# Design review: a nanobody against the head-tail adaptor protein from Brevundimonas

Target, head-tail adaptor protein (possibly one domain of it): MMSFAGRVARMQDAVFQTLGEDADWAGFPDPVRVRYREFDAVEGFGGSQVLVADRVIMVRRSEIQSPVDGDLVVLVASGRRFRVTGDPKIDRKGRWVCVVAEE

Starting nanobody (VHH), numbered sequentially along the chain: QVQLVESGGGLVQAGGSLRLSCAASGFTVRNAYNAWYRQAPGKEREWVAAISRGKGIIKYADSVKGRFTISRDNAKNTVYLQMNSLKPEDTAVYYCYVLWRDSYWGQGTQVTVSA

Structures and outcomes alike are computed: the verdicts on binding reflect how good each interface was predicted to be, and no experiment stands behind them.

## Y97W

What happened to binding with Y97W is that it was predicted to go down, by a large margin, so the starting design remained the parent. Binder residue Y97 is in CDR3, where its ring lay against the target's R81. The tryptophan could not be placed with confidence, so its own contacts are unknown. Both side chains are aromatic, so aromaticity alone was evidently not enough; the larger size or the missing hydroxyl may have mattered.

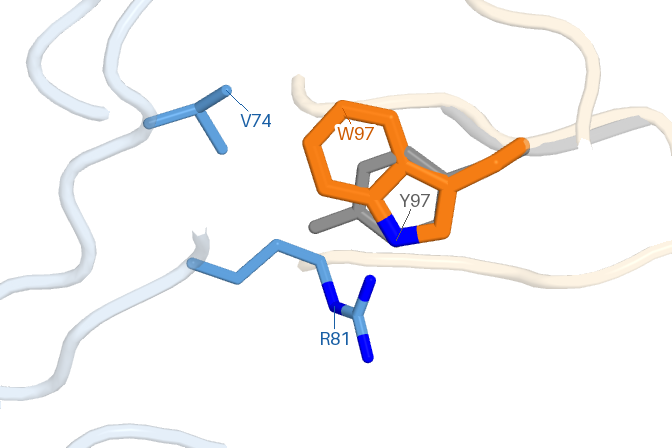
Close-up of Y97W laid onto the earlier design's pose, with the old side chain in gray, the new one in orange and target residues V74 and R81 in blue. Each close-up shows one of several predicted models, with close polar atoms joined by dashes; the discussion ignores those that don't recur across predictions.

## Y33T

Variant Y33T gave a large predicted affinity loss, and the parent was kept. Y33, in CDR1 of the binder, rested on three target residues: D24, V74 and V76. No reliable placement came out for the threonine. A likely reason for the drop is that threonine is much smaller and has no aromatic ring, leaving less surface to cover the target's two valines.

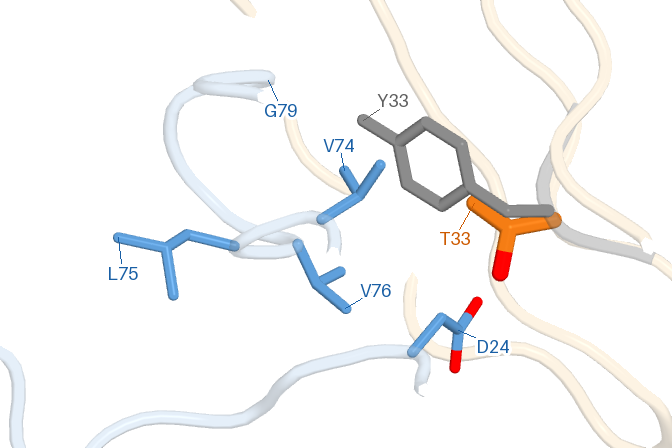
Close-up of Y33T laid onto the earlier design's pose, with target residues D24, V74, L75, V76 and G79.

## R101W

Variant R101W behaved as a compromised binder in the predictions, a plain step below the parent, and was not carried forward. R101 is in the binder's CDR3, and in the parent it made only marginal contact with the target's A26. The model gave no trustworthy position for the tryptophan. The edit swapped a positive charge for a bulky aromatic group, but with so little contact beforehand, the interface does not show why that should cost anything.

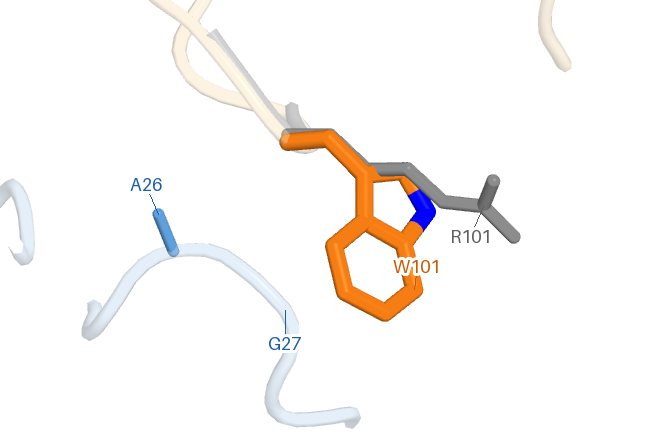
Close-up of R101W, with target residues A26 and G27.

## S52D

With S52D, binding was predicted to come out far weaker than for the parent, which stayed in place. S52 is a CDR2 residue of the binder, and its small side chain sat against the target's V76. The aspartate had no dependable pose. Putting a negative charge next to a nonpolar valine is a plausible source of the penalty, since the charge gains nothing from that neighbor.

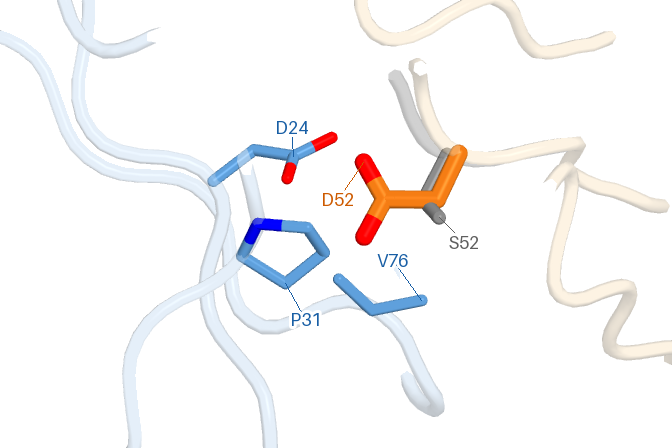
Close-up of S52D laid onto the earlier design's pose, with target residues D24, P31 and V76.

## K59R

Predicted affinity after K59R stood above that of the parent, a plain gain, and the edit was carried forward. Residue 59 is in the binder's CDR2. The lysine had lain along the target's V76 and A77, and the arginine did the same. Both side chains are long and positively charged, so this was a conservative swap. The listed contacts did not change and do not explain the improvement.

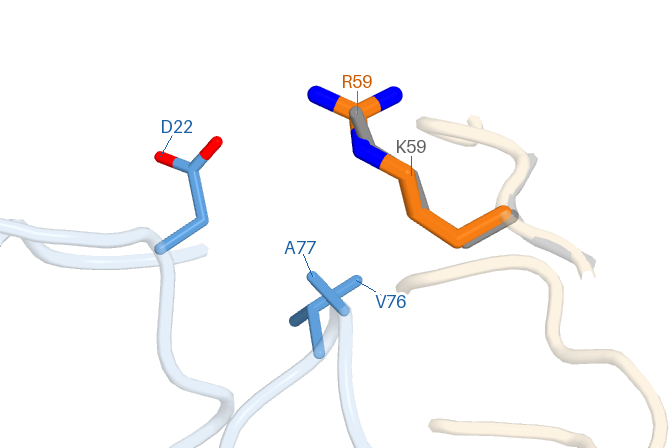
Close-up of K59R, with target residues D22, V76 and A77.

## R59S + W100F

With R59S + W100F, the binder likely ranked above the parent, again by a plain margin, and the pair became the new parent. At CDR2 position 59, the arginine had rested on the target's V76 and A77; the serine kept touching A77 and added a side-chain H-bond to the backbone of V76. At CDR3 position 100, the tryptophan had shared a backbone-to-backbone H-bond with the target's G27, while the phenylalanine was left with only light contact to A26 and G27. The new serine H-bond may have helped, but the edits arrived together and the gain cannot be assigned to either.

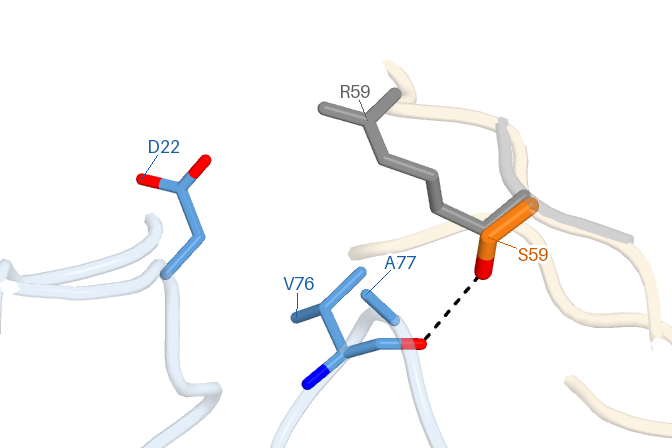
Close-up of R59S, with target residues D22, V76 and A77.

## K55T + S103G

What happened to binding with K55T + S103G is that it was predicted to go down, plainly though not drastically, and the parent held. K55, in the binder's CDR2, had brushed the target's D30; the threonine made no lasting contact with the target. S103, in CDR3, grazed the target's L72, and the glycine did too. Losing a positive charge near an aspartate could account for some of the drop, but with two edits made at once the share of each is unknown.

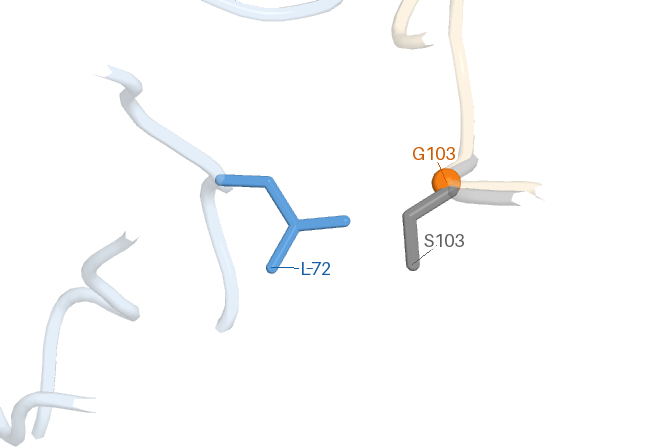
Close-up of S103G, with target residue L72.

## I57V

Variant I57V gave a plain predicted affinity loss, and the parent was retained. In CDR2 of the binder, I57 was nestled against the target's D22, P31 and V76. The valine held no steady contact with any of them. Both side chains are nonpolar, so the likely difference is size: valine is one carbon shorter, which may leave it unable to fill the same space.

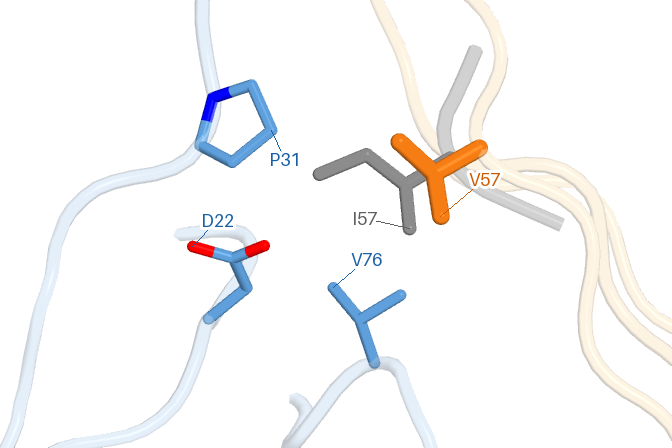
Close-up of I57V, with target residues D22, P31 and V76.

## Y33A

Variant Y33A behaved as a badly compromised binder in the predictions, and the parent was unchanged. This was the CDR1 tyrosine again, the one lying over the target's D24, V74 and V76. The alanine's position could not be modelled with confidence. Alanine is nonpolar but tiny, so the loss fits the same reading as for threonine: what seems to be missing is the broad aromatic surface.

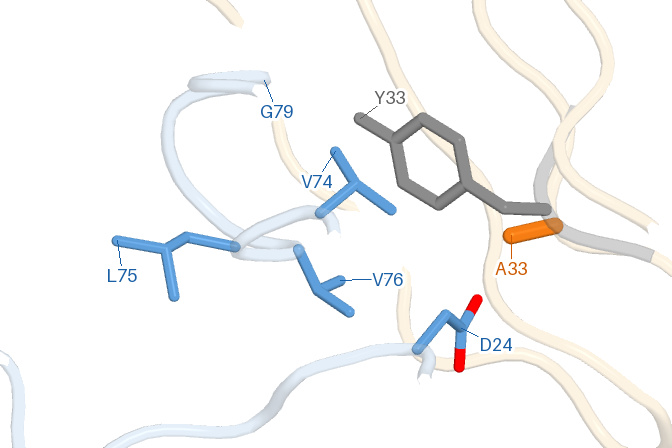
Close-up of Y33A laid onto the earlier design's pose, with target residues D24, V74, L75, V76 and G79.

## R101L + D102Y

With R101L + D102Y, binding was predicted to come out far weaker than for the parent, so neither edit was kept. Both residues are in the binder's CDR3 and sit at the margin of the interface. R101 lightly touched the target's A26, G27 and L72, as did the leucine; D102 lightly touched L72, as did the tyrosine. The pair removed one positive and one negative charge, but the contacts were unchanged and leave the size of the loss unexplained. Nor can the edits be separated.

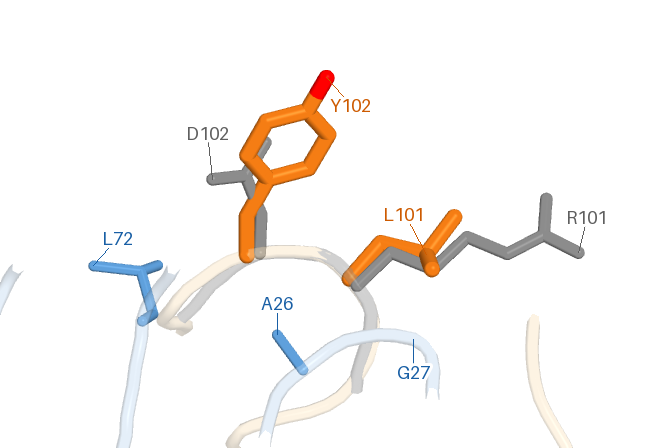
Close-up of R101L and D102Y, with target residues A26, G27 and L72.

## S52Y + R53H

Predicted affinity after S52Y + R53H stood far below that of the parent, which stayed. Both positions are in the binder's CDR2. S52 sat on the target's V76. R53 did much more: it formed a salt bridge with D24, a backbone H-bond to that same residue, side-chain H-bonds to the backbone of W25 and F28, and contacts with P29 and D30. Neither new side chain had a reliable pose. A bulky tyrosine in place of a small serine may have crowded the site, but the histidine changed at the same time, so the blame cannot be divided.

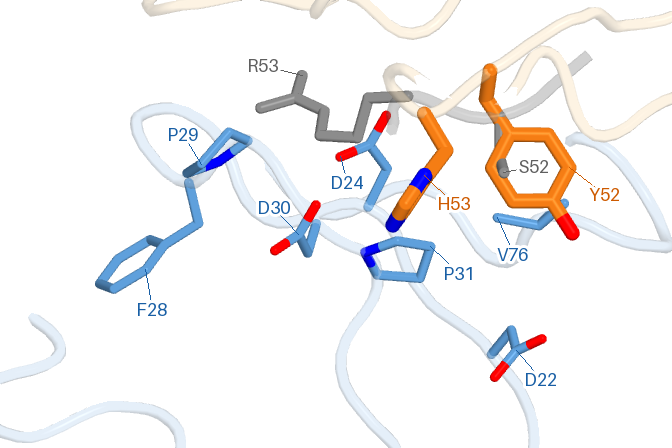
Close-up of S52Y and R53H, with target residues D22, D24, F28, P29, D30, P31 and V76.

## Y33F

With Y33F, the binder likely ranked alongside the parent, and the parent was kept. The phenylalanine covered the same target residues as the CDR1 tyrosine had: D24, V74 and V76. The only chemical change was the loss of the hydroxyl, which seems to contribute little here. Set beside the threonine and alanine designs, this points to the aromatic ring as the part that matters.

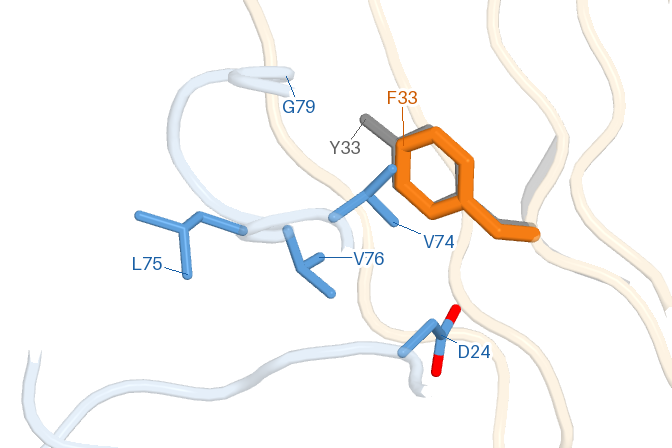
Close-up of Y33F, with target residues D24, V74, L75, V76 and G79.

## A50F + R53Q

What happened to binding with A50F + R53Q is that it was predicted to go down sharply, and the parent stood. A50, in the binder's CDR2, only skimmed the target's V76, while R53 held its salt bridge and H-bonds around the target's D24. Neither replacement could be placed with confidence. Glutamine is polar but uncharged, so it cannot form that salt bridge, and phenylalanine is far larger than alanine. Either change might have done the harm, and the design does not tell them apart.

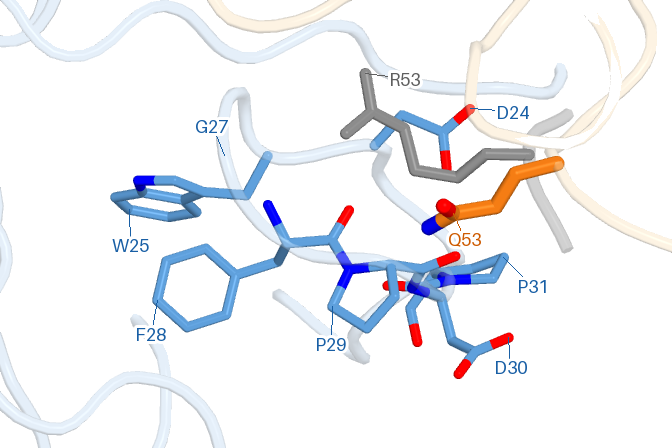
Close-up of R53Q laid onto the earlier design's pose, with target residues D24, W25, G27, F28, P29, D30 and P31.

## R53Y + L99W

Variant R53Y + L99W gave a large predicted affinity loss and was dropped. R53 was the CDR2 arginine paired with the target's D24. L99, in the binder's CDR3, was set among the target's A26, L72, V73 and V74, a mostly nonpolar patch that suits leucine. Neither new side chain had a dependable pose. Tryptophan is also largely nonpolar but much bigger, so it may not fit where leucine did; the tyrosine could equally be responsible.

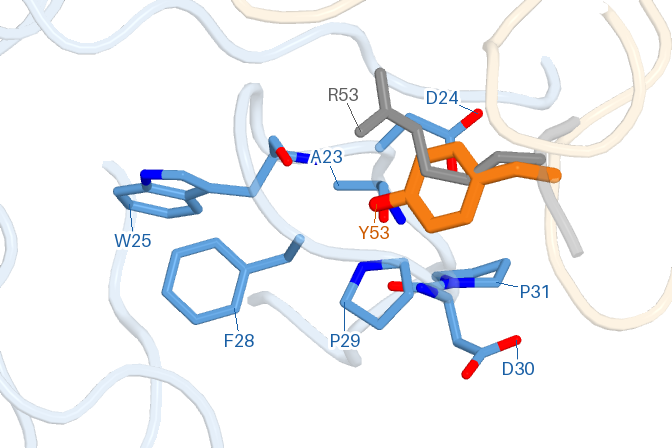
Close-up of R53Y laid onto the earlier design's pose, with target residues A23, D24, W25, F28, P29, D30 and P31.

## D102E

Variant D102E behaved as a binder equivalent to the parent in the predictions, and the parent was kept. This CDR3 residue of the binder made slight contact with the target's L72 both before and after. Aspartate and glutamate carry the same negative charge and differ by one carbon, so at the edge of the interface the extra length probably had little to act on.

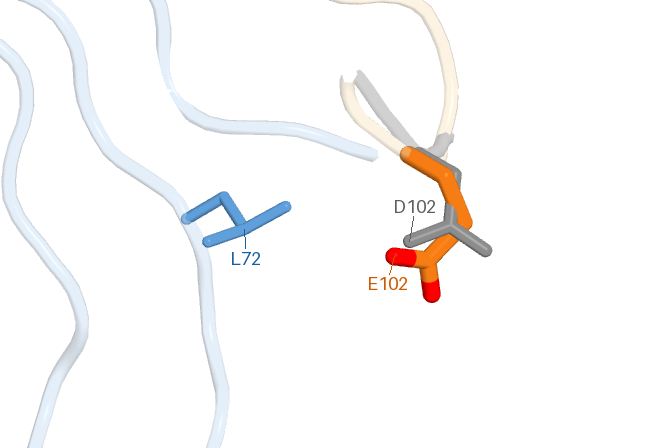
Close-up of D102E, with target residue L72.

## R53L

With R53L, binding was predicted to come out about equal to the parent, which was retained. The leucine gave up the arginine's salt bridge with the target's D24 and its side-chain H-bonds to the backbone of W25 and F28. The backbone H-bond to D24 survived, as did contact with D24, P29 and D30, and the leucine also reached P31. Nearby, the binder's S52 gained an H-bond to D24, while I57 lost its contact with P31. The new contacts may have offset the lost ones; at the least, a positive charge at position 53 does not look essential.

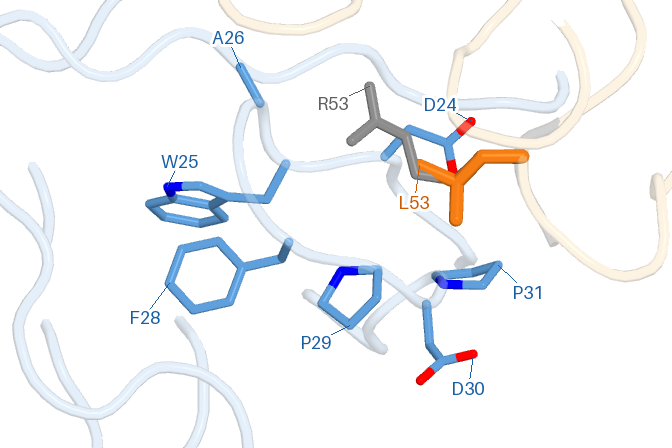
Close-up of R53L, with target residues D24, W25, A26, F28, P29, D30 and P31.

## S103Y

Predicted affinity after S103Y stood far below that of the parent, so the edit was not adopted. The small CDR3 serine had only grazed the target's L72; the tyrosine lay on R81 instead. The binder's Y37 lost its H-bond to R81, Y97 lost its contact there, and S59 lost its H-bond to the backbone of V76. Other H-bonds appeared, from Y33 to the backbone of V76 and from G54 and K55 to P29 and D30. The bulky newcomer probably displaced the residues already serving R81, and the gains did not make up for it.

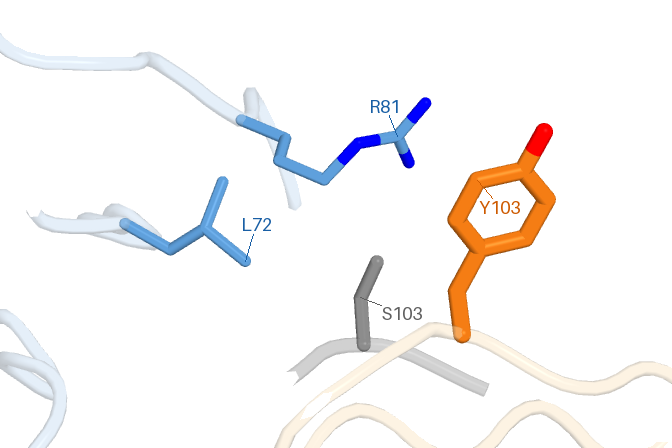
Close-up of S103Y, with target residues L72 and R81.

## R53S

With R53S, the binder likely ranked above the parent, by a plain margin, and the edit was carried forward. The serine lost the arginine's salt bridge with the target's D24 and its H-bonds to the backbone of W25 and F28. It kept the backbone H-bond to D24, and its side chain formed H-bonds to D24 and to the backbone of P29 and D30. The binder's N31 also came to rest on P29, and G54 formed a backbone-to-backbone H-bond with P29. A small polar side chain seems to suit this polar stretch, perhaps by letting the loop sit closer.

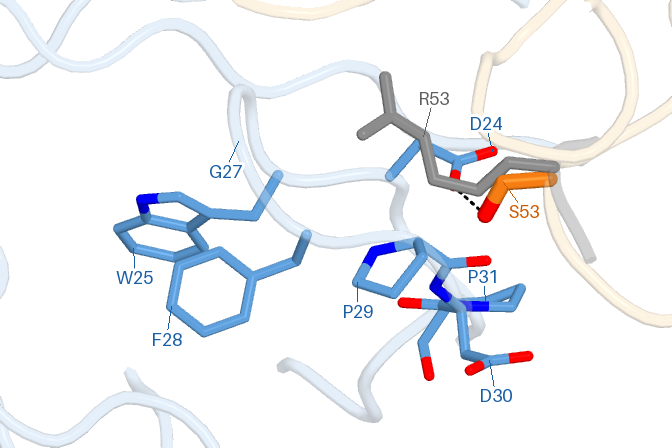
Close-up of R53S, with target residues D24, W25, G27, F28, P29, D30 and P31.

## G54I

What happened to binding with G54I is that it was predicted to go down by a large margin, and the parent remained. G54, in the binder's CDR2, had shared a backbone-to-backbone H-bond with the target's P29. The isoleucine lay against P29 and D30 instead, without that H-bond. N31 lost its contact with P29, and S53 lost its H-bond to the backbone of D30. The bulk of the new side chain likely disturbed the close approach that glycine allowed.

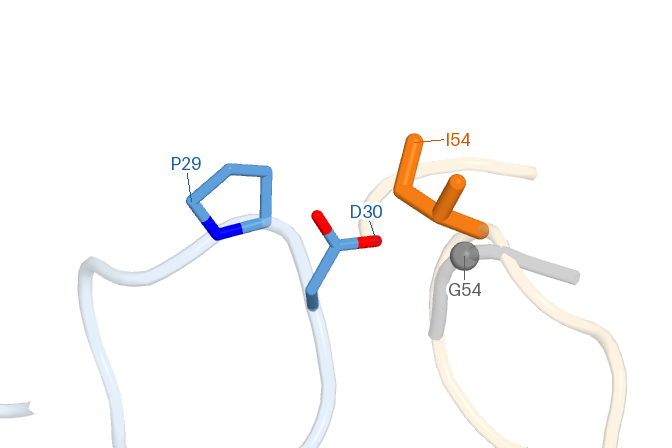
Close-up of G54I, with target residues P29 and D30.

## The final design

The best design overall was the one reached with R53S. It differs from the starting nanobody by R53S, K59S (reached by way of arginine) and W100F, and it was predicted to bind far better than the start.

Final nanobody: QVQLVESGGGLVQAGGSLRLSCAASGFTVRNAYNAWYRQAPGKEREWVAAISSGKGIISYADSVKGRFTISRDNAKNTVYLQMNSLKPEDTAVYYCYVLFRDSYWGQGTQVTVSA

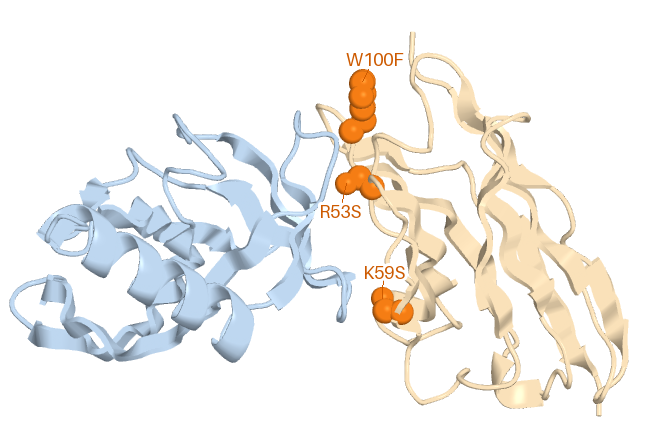
The whole final complex, with the target in pale blue, the binder in pale orange and the side chains that differ from the start shown as orange spheres.

## What this target wants from a binder

The predictions favor a broad aromatic ring at binder position 33, over the target's D24, V74 and V76. Tyrosine and phenylalanine were equivalent there, while threonine and alanine were costly.

In CDR2, they favor small side chains near the target's D24 to D30 stretch. Serine was best at 53, leucine was tolerated in place of arginine, and histidine, glutamine and tyrosine failed only in company with other edits. Keep glycine at 54, where isoleucine was costly. Keep serine at 52 and avoid aspartate; tyrosine there is doubtful, having been tried only with R53H. Isoleucine at 57 suits the target's D22, P31 and V76 better than valine. At 59, arginine improved on lysine, and serine then did well alongside W100F, so the credit for that second step stays shared.

In CDR3, keep tyrosine at 97, near the target's R81, and a small residue at 103, since tyrosine there upset the contacts with R81. Either acid serves at 102. Tryptophan at 101 was unfavorable, for reasons the contacts do not show. Leucine at 99 matches the nonpolar patch of L72, V73 and V74, though its only replacement was tested together with R53Y.

The framework residues Y37, W47 and W105 also touch the target, around A77 to G79 and R81. None was varied, so their importance remains open.